A nanobody against a bacterial transmembrane anchor protein

The target, possibly a single domain of this protein: MIANEAPFQTKEMMLVLQPNEGAEIKAAMREGDSFVFTWKAEGGAVNFDMHGEPPNAGDQFSSYWRDREQTAAHGNFIAPFDGAHGWYWSNKGTQPVTVIVRVSGFFEKLYRP

The starting nanobody (VHH), the binder: EVQLVESGGGLVQPGGSLRLSCAASGFISQYSRISWVRQAPGKGLEWVSYIILFDDLTNYADSVKGRFTISRDNSKNTLYLQMNSLRAEDTASYYCARSRVDSVYFDVWGQGTLVTVSS

Predicted structure:
Amino acid sequence: MIANEAPFQTKEMMLVLQPNEGAEIKAAMREGDSFVFTWKAEGGAVNFDMHGEPPNAGDQFSSYWRDREQTAAHGNFIAPFDGAHGWYWSNKGTQPVTVIVRVSGFFEKLYRP
Amino acid sequence: EVQLVESGGGLVQPGGSLRLSCAASGFISQYSRISWVRQAPGKGLEWVSYIILFDDLTNYADSVKGRFTISRDNSKNTLYLQMNSLRAEDTASYYCARSRVDSVYFDVWGQGTLVTVSS
């Protein structure tokens, strides 16, 4: 069976958060697409929220996992619906923090919204 | 659909204070950034302040830092801009606007409220 509309791929993205900044990275996915991920923060801890946004749903979001003052997280994710699925990170500290995320699996693209 | 409505503008003397409100109708995602942006007569837009709703991260333009405070009341779906020690150069139409975090594009704008700082 050919079940993969998106190719298997590995992507890495980086962002720098100055104090009191927040940013997102998202994967465009179809329902049932899956990936494994790891992210890490260098320079300090971050708060994060992993969530999904269906298309044309206004401001509807589904939060999957959130935590405070973490420096890394890892997991396996299966998209429960078509849409954008990813992470928000924020830096409430006083020093710049670099967040690096690596994603391996099936998704259309990994991007900054 | 989300709408933003500003209020609280008016005439105030230099050194005075004023509190602007930005009332939201509809649901605003926690992953939104709400900004105050102002436009002085005959000038371009100047960013003033923002708050990121997820964890109340705030930031300010240097020209207002220490004098203005952005805050919100979750129970009223309303944001505030407390403006203290007002100066003539603060005279402007003040807008609240929504974007996604870290985006330079605003997708919802209020209609604005005029603040005039004059003797």
């Amino acid at each position: 069976m050919i079940a993969n509309e998106a190719p298997f791929q590995t992507k890495e993205m980086m962002l720098v958060l100055q104090p009191n900044e927040g940013a997102e990275i998202k994967a465009a996915m179809r329902e049932g697409d899956s990936f494994v991920f790891t992210w890490k923060a260098e320079g300090g801890a971050v708060n994060f929220d992993m969530h999904g946004e269906p298309p044309n749903a206004g401001d509807q979001f589904s939060s999957y996992w959130r935590d405070r003052e973490q420096t890394a997280a890892h997991g396996n994710f299966i998209a429960p619906f078509d849409g954008a699925h990813g992470w928000y990170w924020s830096n409430k500290g006083t020093q710049p923090v670099t967040v690096i995320v690596r994603v391996s699996g099936f998704f259309e693209k990994l991007y900054r919204p | 659909e989300v709408q933003l409505v500003e209020s609280g503008g008016g005439l105030v003397q230099p050194g005075g204070s004023l509190r602007l409100s930005c009332a939201a109708s509809g649901f605003i995602s926690q992953y939104s950034r709400i900004s105050w942006v102002r436009q002085a007569p005959g000038k371009g837009l100047e960013w003033v302040s923002y708050i990121i709703l997820f964890d109340d991260l705030t930031n300010y333009a240097d020209s207002v830092k220490g004098r203005f405070t952005i805050s919100r009341d979750n129970s009223k779906n309303t944001l505030y801009l407390q403006m203290n020690s007002l100066r003539a150069e603060d005279t402007a139409s003040y807008y609240c606007a929504r974007s996604r975090v870290d985006s330079v594009y605003f997708d919802v704008w209020g209609q604005g409220t005029l603040v005039t700082v004059s003797s």

The site lay mostly on target strands, which presented the stretch from Asn20 to Glu24 along with Asp49, His51, Glu53, Tyr88 and Ser90. Loops added Asp59, Phe61, Lys92 and Arg112. The binder's CDR1 lay over target Asp49, His51, Asp59 and Phe61, and its CDR2 over target Asn20, Asp49, Tyr88 and Lys92. CDR3 crossed target Gly22 and Ala23, and paired its Arg98 with target Asp59, its Arg100 with target Glu24 and Glu53, and its Asp102 with target Arg112.

All structures and outcomes here were computed, and none was measured experimentally. Numbering runs sequentially along each chain, not by an antibody scheme. Every edit was made in the binder, and each mutant was built on and compared with the reference, meaning the best design up to that point.

1. p.Tyr31Arg was predicted to diminish binding greatly and was discarded. In CDR1, Tyr31 had hydrogen-bonded to target Asp49 while lying against target His51 and Phe61. With arginine, the complex could not be modelled reliably. A positive charge might seem a natural partner for an aspartate, but this spot probably needed the flat, rigid ring as well.

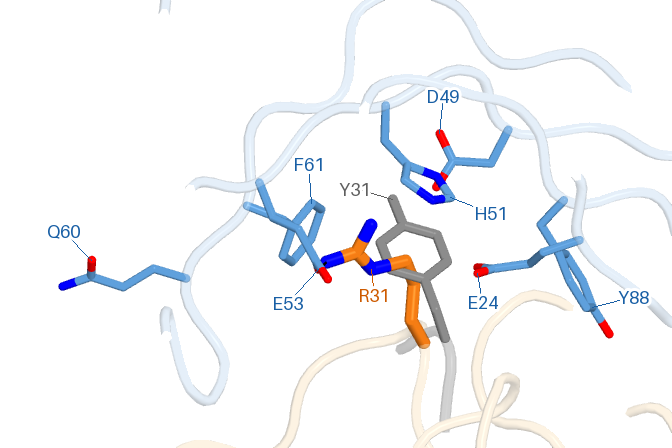
Binder edit p.Tyr31Arg, with the old side chain in gray, the new one in orange, and target residues including Asp49, His51 and Phe61 in blue. These views use one predicted model apiece and draw its polar contacts as dashes; the text counts only contacts that most of the models share.

2. p.Ile28His + p.Phe54Lys + p.Val101His ranked far worse, leaving the starting design as the reference. In the binder, Ile28 had only grazed target Asp59, whereas Phe54 had rested on target Asp49 and Tyr88, and Val101 on target Gly22, Ala23 and Tyr88. No dependable binding mode emerged. Putting polar groups in place of the hydrophobic side chains around target Tyr88 was a plausible cause, though no single edit could be blamed.

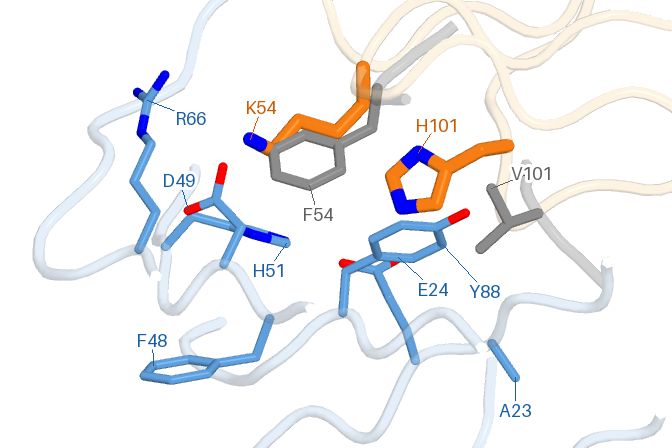
Binder edits p.Phe54Lys and p.Val101His, shown with target Ala23, Asp49 and Tyr88.

3. p.Phe54Tyr gave a predicted gain and became the reference. This CDR2 ring stayed against target Asp49 and Tyr88, and now also hydrogen-bonded to Asp49. Tyrosine suited a surface that was part aromatic and part acidic, since its hydroxyl offered the carboxylate a donor. That apparently outweighed the loss of binder Ser29's contact with target Asp59 and of binder Asp55's backbone hydrogen bond to target Lys92.

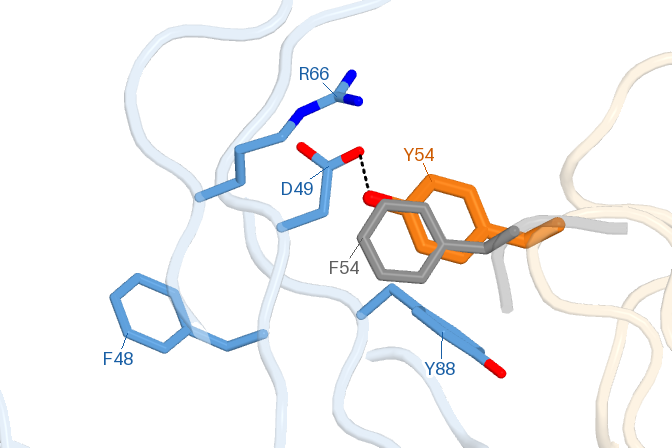
Binder edit p.Phe54Tyr, shown with target Phe48, Asp49, Arg66 and Tyr88.

4. With p.Phe27Leu + p.Tyr54Ala + p.Asp102Phe, predicted affinity fell sharply, and the mutant was set aside. Its placement on the target was too uncertain to interpret. The edits had changed the binder's Phe27 beside target Asp59, removed its Tyr54 ring and hydroxyl from target Asp49 and Tyr88, and put a bulky ring where its Asp102 had paired with target Arg112. Their effects could not be separated.

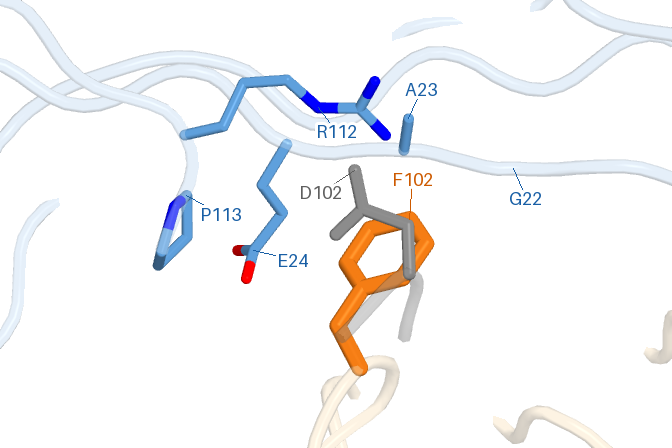
Binder edit p.Asp102Phe, shown with target Ala23, Glu24 and Arg112.

5. p.Gln30Leu was predicted to be neutral, so the reference stood. Glutamine at this CDR1 position had leaned on target Phe61, and leucine did the same. A hydrophobic side chain is a reasonable neighbour for a phenyl ring, but here it seemed only to replace one adequate contact with another.

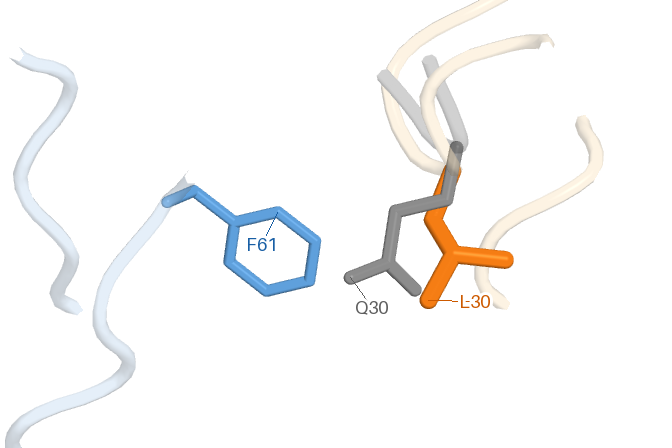
Binder edit p.Gln30Leu, shown with target Phe61.

6. p.Ile52Leu was predicted to boost binding greatly and was carried forward. In CDR2, isoleucine had touched target Tyr88, whereas leucine lay against target Glu21. Nearby, binder Asp55 let go of target Tyr88 and hydrogen-bonded to target Asn47 instead. The two isomers differ in where the side chain branches, so a better fit of shape may have let the loop settle differently. The contacts alone did not account for so large an effect.

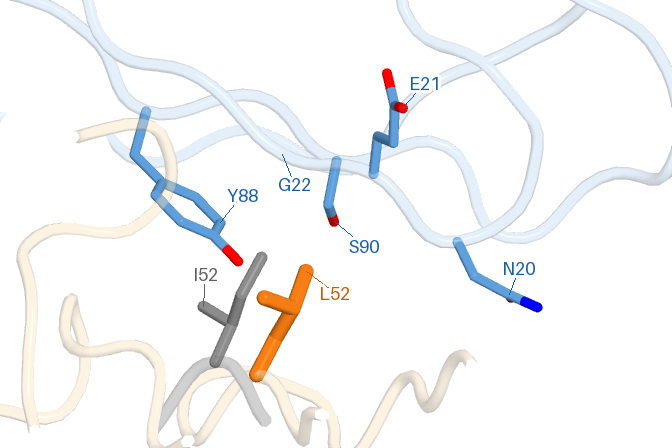
Binder edit p.Ile52Leu, shown with target Glu21, Gly22, Tyr88 and Ser90.

7. p.Asp102Ser left predicted affinity essentially unchanged and was not adopted. In the reference, this CDR3 aspartate had formed a salt bridge with target Arg112, hydrogen-bonded to the backbone of target Glu24 and touched target Ala23. Serine kept only the Ala23 contact. The polar interactions evidently added little overall, perhaps because they barely repaid the cost of stripping water from a carboxylate.

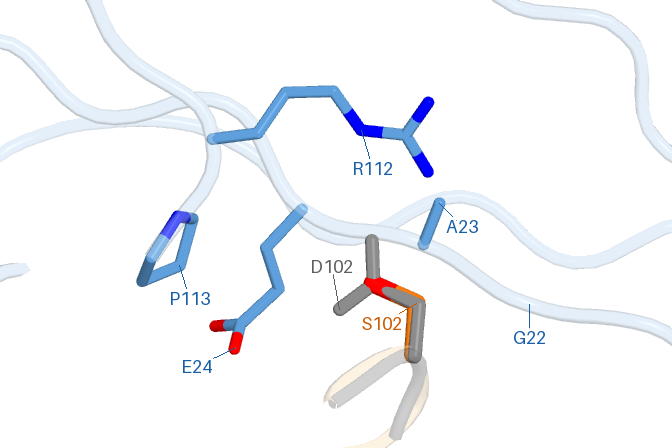
Binder edit p.Asp102Ser, shown with target Ala23, Glu24 and Arg112.

8. p.Phe27Tyr + p.Tyr31His + p.Val101Leu brought a large predicted loss and was rejected. Each edit looked conservative, yet no credible complex resulted. Histidine at binder position 31 may have been too short to reach target Asp49 as tyrosine had, and leucine at 101 may have crowded target Gly22, Ala23, Glu24 and Tyr88. The hydroxyl added at 27, near target Asp59, could not be cleared of blame either.

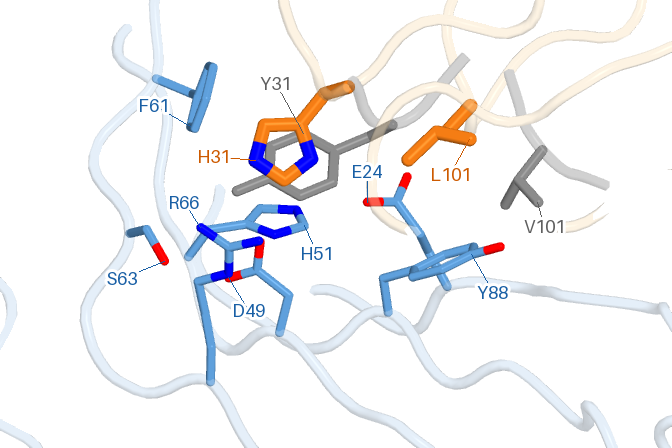
Binder edits p.Tyr31His and p.Val101Leu, shown with target Glu24, Asp49, His51, Phe61 and Tyr88.

9. p.Ser29Gly + p.Tyr50Phe + p.Thr58Ser ranked worse, and the reference was retained. Binder Gly29 no longer held the serine's contact with target Phe61. Binder Phe50, lacking a hydroxyl, gave up the hydrogen bond to the backbone of target Asn20 and scarcely reached that residue. Binder Ser58 preserved the threonine's main-chain bond to target Asn20, and binder Asn59 gained a bond to the Asn20 backbone. The changes at 29 and 50 were thus the likelier costs, though neither was tested alone.

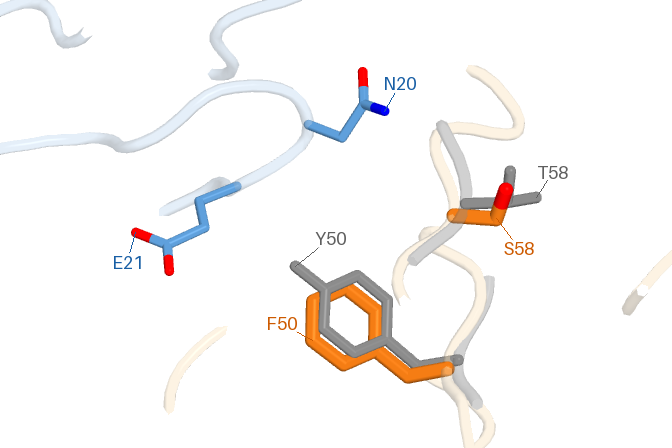
Binder edits p.Tyr50Phe and p.Thr58Ser, shown with target Asn20 and Glu21.

10. p.Leu57Ile + p.Asn59Val + p.Arg100Thr was predicted to be strongly deleterious and was dropped. Binder Ile57 still met target Asn20 and Lys92, and binder Val59 settled against Asn20. The short, uncharged Thr100 lost the arginine's salt bridges to target Glu24 and Glu53 and merely brushed target Pro113. That was a plausible cost, but the disturbance was wider: binder Thr58 lost its backbone bond to target Asn20, and binder Ser29 and Val101 left target Phe61 and Glu24, respectively.

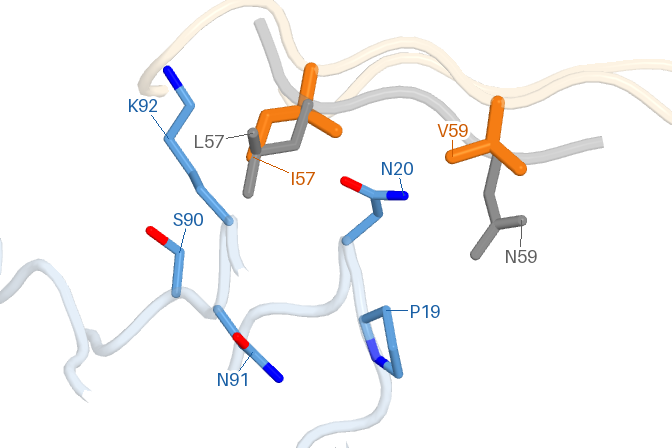
Binder edits p.Leu57Ile and p.Asn59Val, shown with target Pro19, Asn20 and Lys92.

11. For p.Tyr54Ser the predicted loss was large, so tyrosine stayed. Serine still touched target Tyr88 but neither covered nor hydrogen-bonded to target Asp49. Binder Asp55 also switched its hydrogen bond from target Asn47 back to Tyr88. Together with mutant 3, this suggested that the ring supplied the bulk and reach, and that a hydroxyl helped when held out far enough to meet the aspartate.

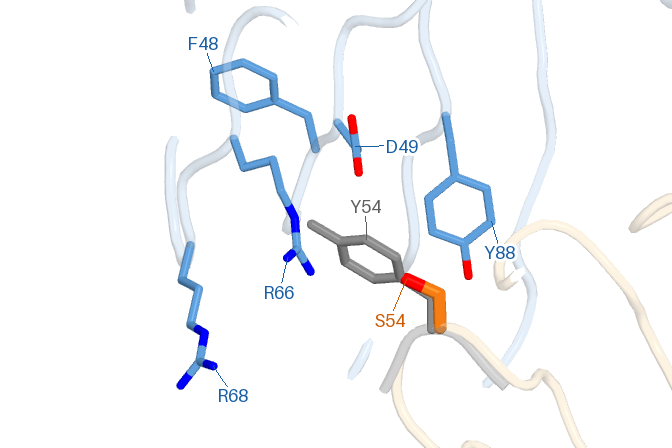
Binder edit p.Tyr54Ser, shown with target Asp49, Arg66 and Tyr88.

12. p.Asp102Lys made predicted affinity fall steeply and was not kept. The binder could no longer be placed on the target with any certainty. Because serine had been tolerated here, losing the salt bridge was an insufficient explanation. More likely, a long, positively charged side chain fitted poorly beside target Ala23 and was repelled by target Arg112.

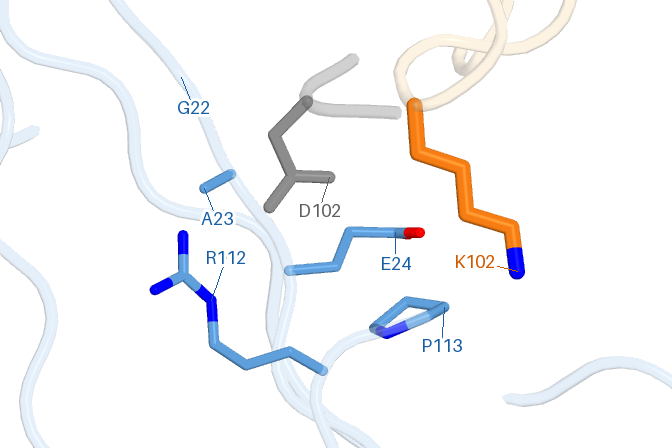
Binder edit p.Asp102Lys, shown with target Gly22, Ala23, Glu24 and Arg112.

13. p.Tyr31Ala ranked far below the reference, which remained in place. The tyrosine had spanned target Asp49, His51, Phe61 and Tyr88, whereas alanine made only glancing contact with target Glu24, Glu53 and Phe61. Target Asp49 lost its hydrogen bond from position 31 and also that from binder Tyr54. A new bond from binder Asn59 to the target Asn20 backbone did not compensate. The ring seemed both to fill this patch and to help position its neighbour.

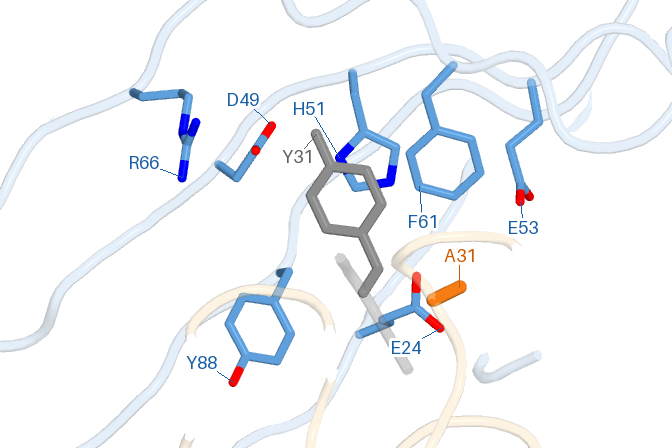
Binder edit p.Tyr31Ala, shown with target Asp49, His51, Phe61 and Tyr88.

14. p.Phe27Leu + p.Gln30Leu + p.Asp102Ser was predicted to be beneficial and became the reference. Binder Leu27 kept the contact with target Asp59 and added target Gln60. Binder Gln30 had by now been only skimming target Asp49 and Arg66, and Leu30 lay against target Phe61, which binder Ser29 vacated. Binder Ser102 again kept just target Ala23. The edits at 30 and 102 had each been neutral alone, so Leu27 or a joint reseating of CDR1 may have been responsible, but no mutant isolated this.

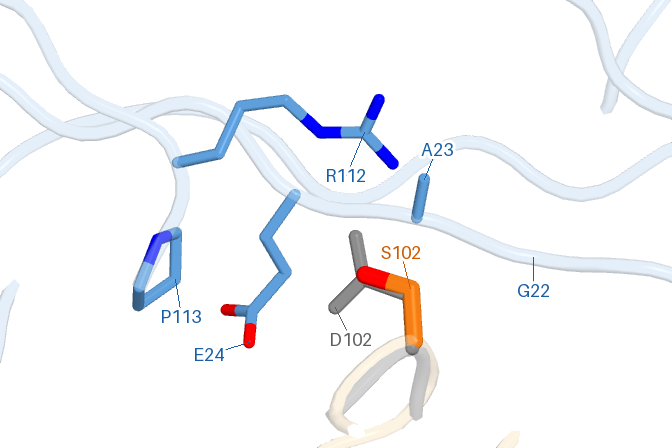
Binder edit p.Asp102Ser, shown with target Gly22, Ala23, Glu24 and Arg112.

15. p.Tyr54Ile + p.Asn59Val + p.Arg100Lys was predicted to diminish binding severely and was discarded. The modelled complex was unreliable, so only the old contacts offered clues. Binder Tyr54 had hydrogen-bonded to target Asp49, and binder Asn59 to the backbone of target Pro19, and neither isoleucine nor valine has a side chain able to do that. Lysine kept the charge at binder position 100 but not arginine's broad guanidinium group. Any of these could have contributed.

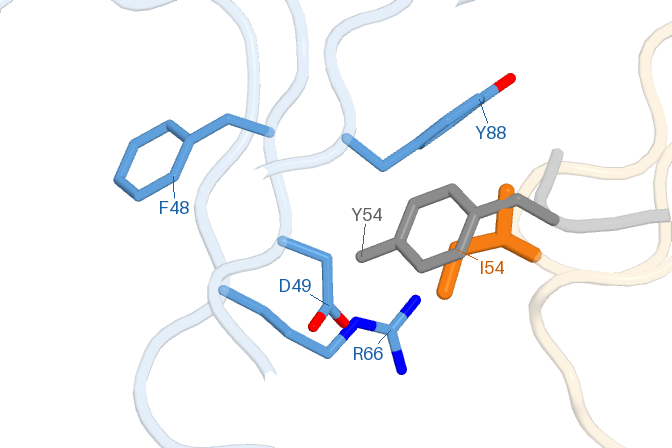
Binder edit p.Tyr54Ile, shown with target Phe48, Asp49, Arg66 and Tyr88.

16. p.Ile28Thr + p.Ser32Asp + p.Arg100Lys produced a large predicted loss, and the reference held. Binder Thr28 gained a hydrogen bond to the backbone of target Asp59, but binder Asp32 brought a like charge close to that same residue. Lys100, though still positive, made no salt bridge to target Glu24 or Glu53. Hydrogen bonds from binder Ser29, Tyr54 and Asn59 to target Asp59, Asp49 and Pro19, respectively, also disappeared. Repulsion and lost charge pairing both offered plausible explanations.

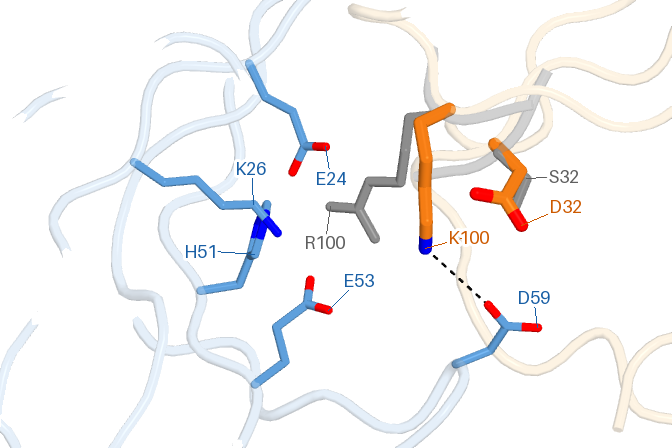
Binder edits p.Arg100Lys and p.Ser32Asp, shown with target Glu24, Lys26, Glu53 and Asp59.

17. With p.Ser102Met, predicted affinity fell, and serine was retained. Methionine reached target Glu21 as well as Ala23, but neighbouring binder Val101 lost its contact with target Glu24. The longer side chain may have nudged CDR3 out of place. This fitted the other variants at 102, where short aspartate and serine were interchangeable, lysine fared badly, and phenylalanine appeared only in a mutant that ranked far worse.

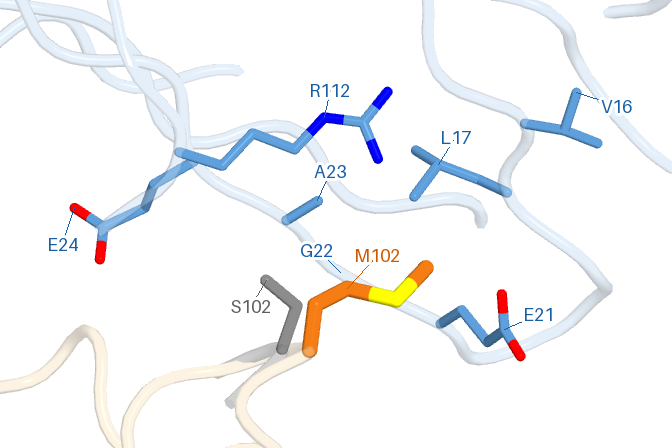
Binder edit p.Ser102Met, shown with target Glu21, Ala23, Glu24 and Arg112.

The best design overall was mutant 14, which differed from the start by p.Phe27Leu + p.Gln30Leu + p.Ile52Leu + p.Phe54Tyr + p.Asp102Ser. It ranked far better than the starting nanobody, and its interface was predicted with confidence.

Its sequence: EVQLVESGGGLVQPGGSLRLSCAASGLISLYSRISWVRQAPGKGLEWVSYILLYDDLTNYADSVKGRFTISRDNSKNTLYLQMNSLRAEDTASYYCARSRVSSVYFDVWGQGTLVTVSS

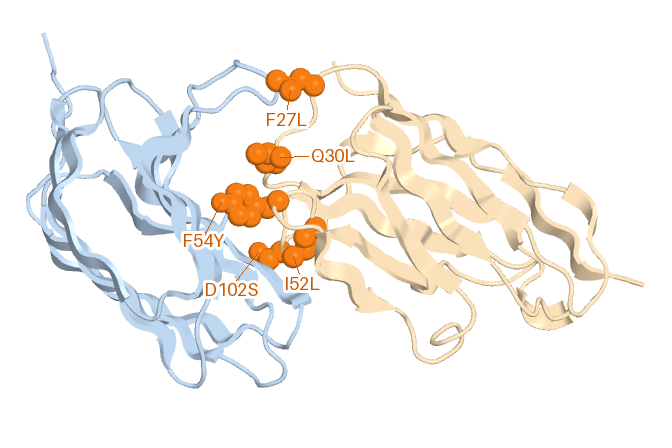
The whole final complex, with the target in pale blue, the binder in pale orange, and side chains that differ from the start as orange spheres.

For this target, the predictions favored tyrosines at binder positions 31 and 54, each hydrogen-bonding to target Asp49 while its ring covered target Tyr88 and, for Tyr31, His51 and Phe61 too. They also favored leucine over isoleucine at 52, beside target Glu21, and a short side chain at 102, where a salt bridge to target Arg112 was dispensable.

Support for the rest came from combined edits or modelled contacts alone. In CDR1, the best design used Leu27 against target Asp59 and Gln60, and Leu30 against target Phe61. In CDR2, its Tyr50, Thr58 and Asn59 hydrogen-bonded to target Pro19 or Asn20, and its Asp55 to target Asn47 and Ser90. In CDR3, its compact Val101 lay over target Gly22 and Ala23, Arg98 faced target Asp59, and Arg100 bridged target Glu24 and Glu53 despite the nearby target Lys26.

The predictions disfavored giving up the aromatic ring at binder position 31 or 54, and placing a long side chain at 102, especially a positive one. More tentatively, they argued against replacing binder Arg100, even with lysine, and against an acidic residue at binder position 32, next to target Asp59.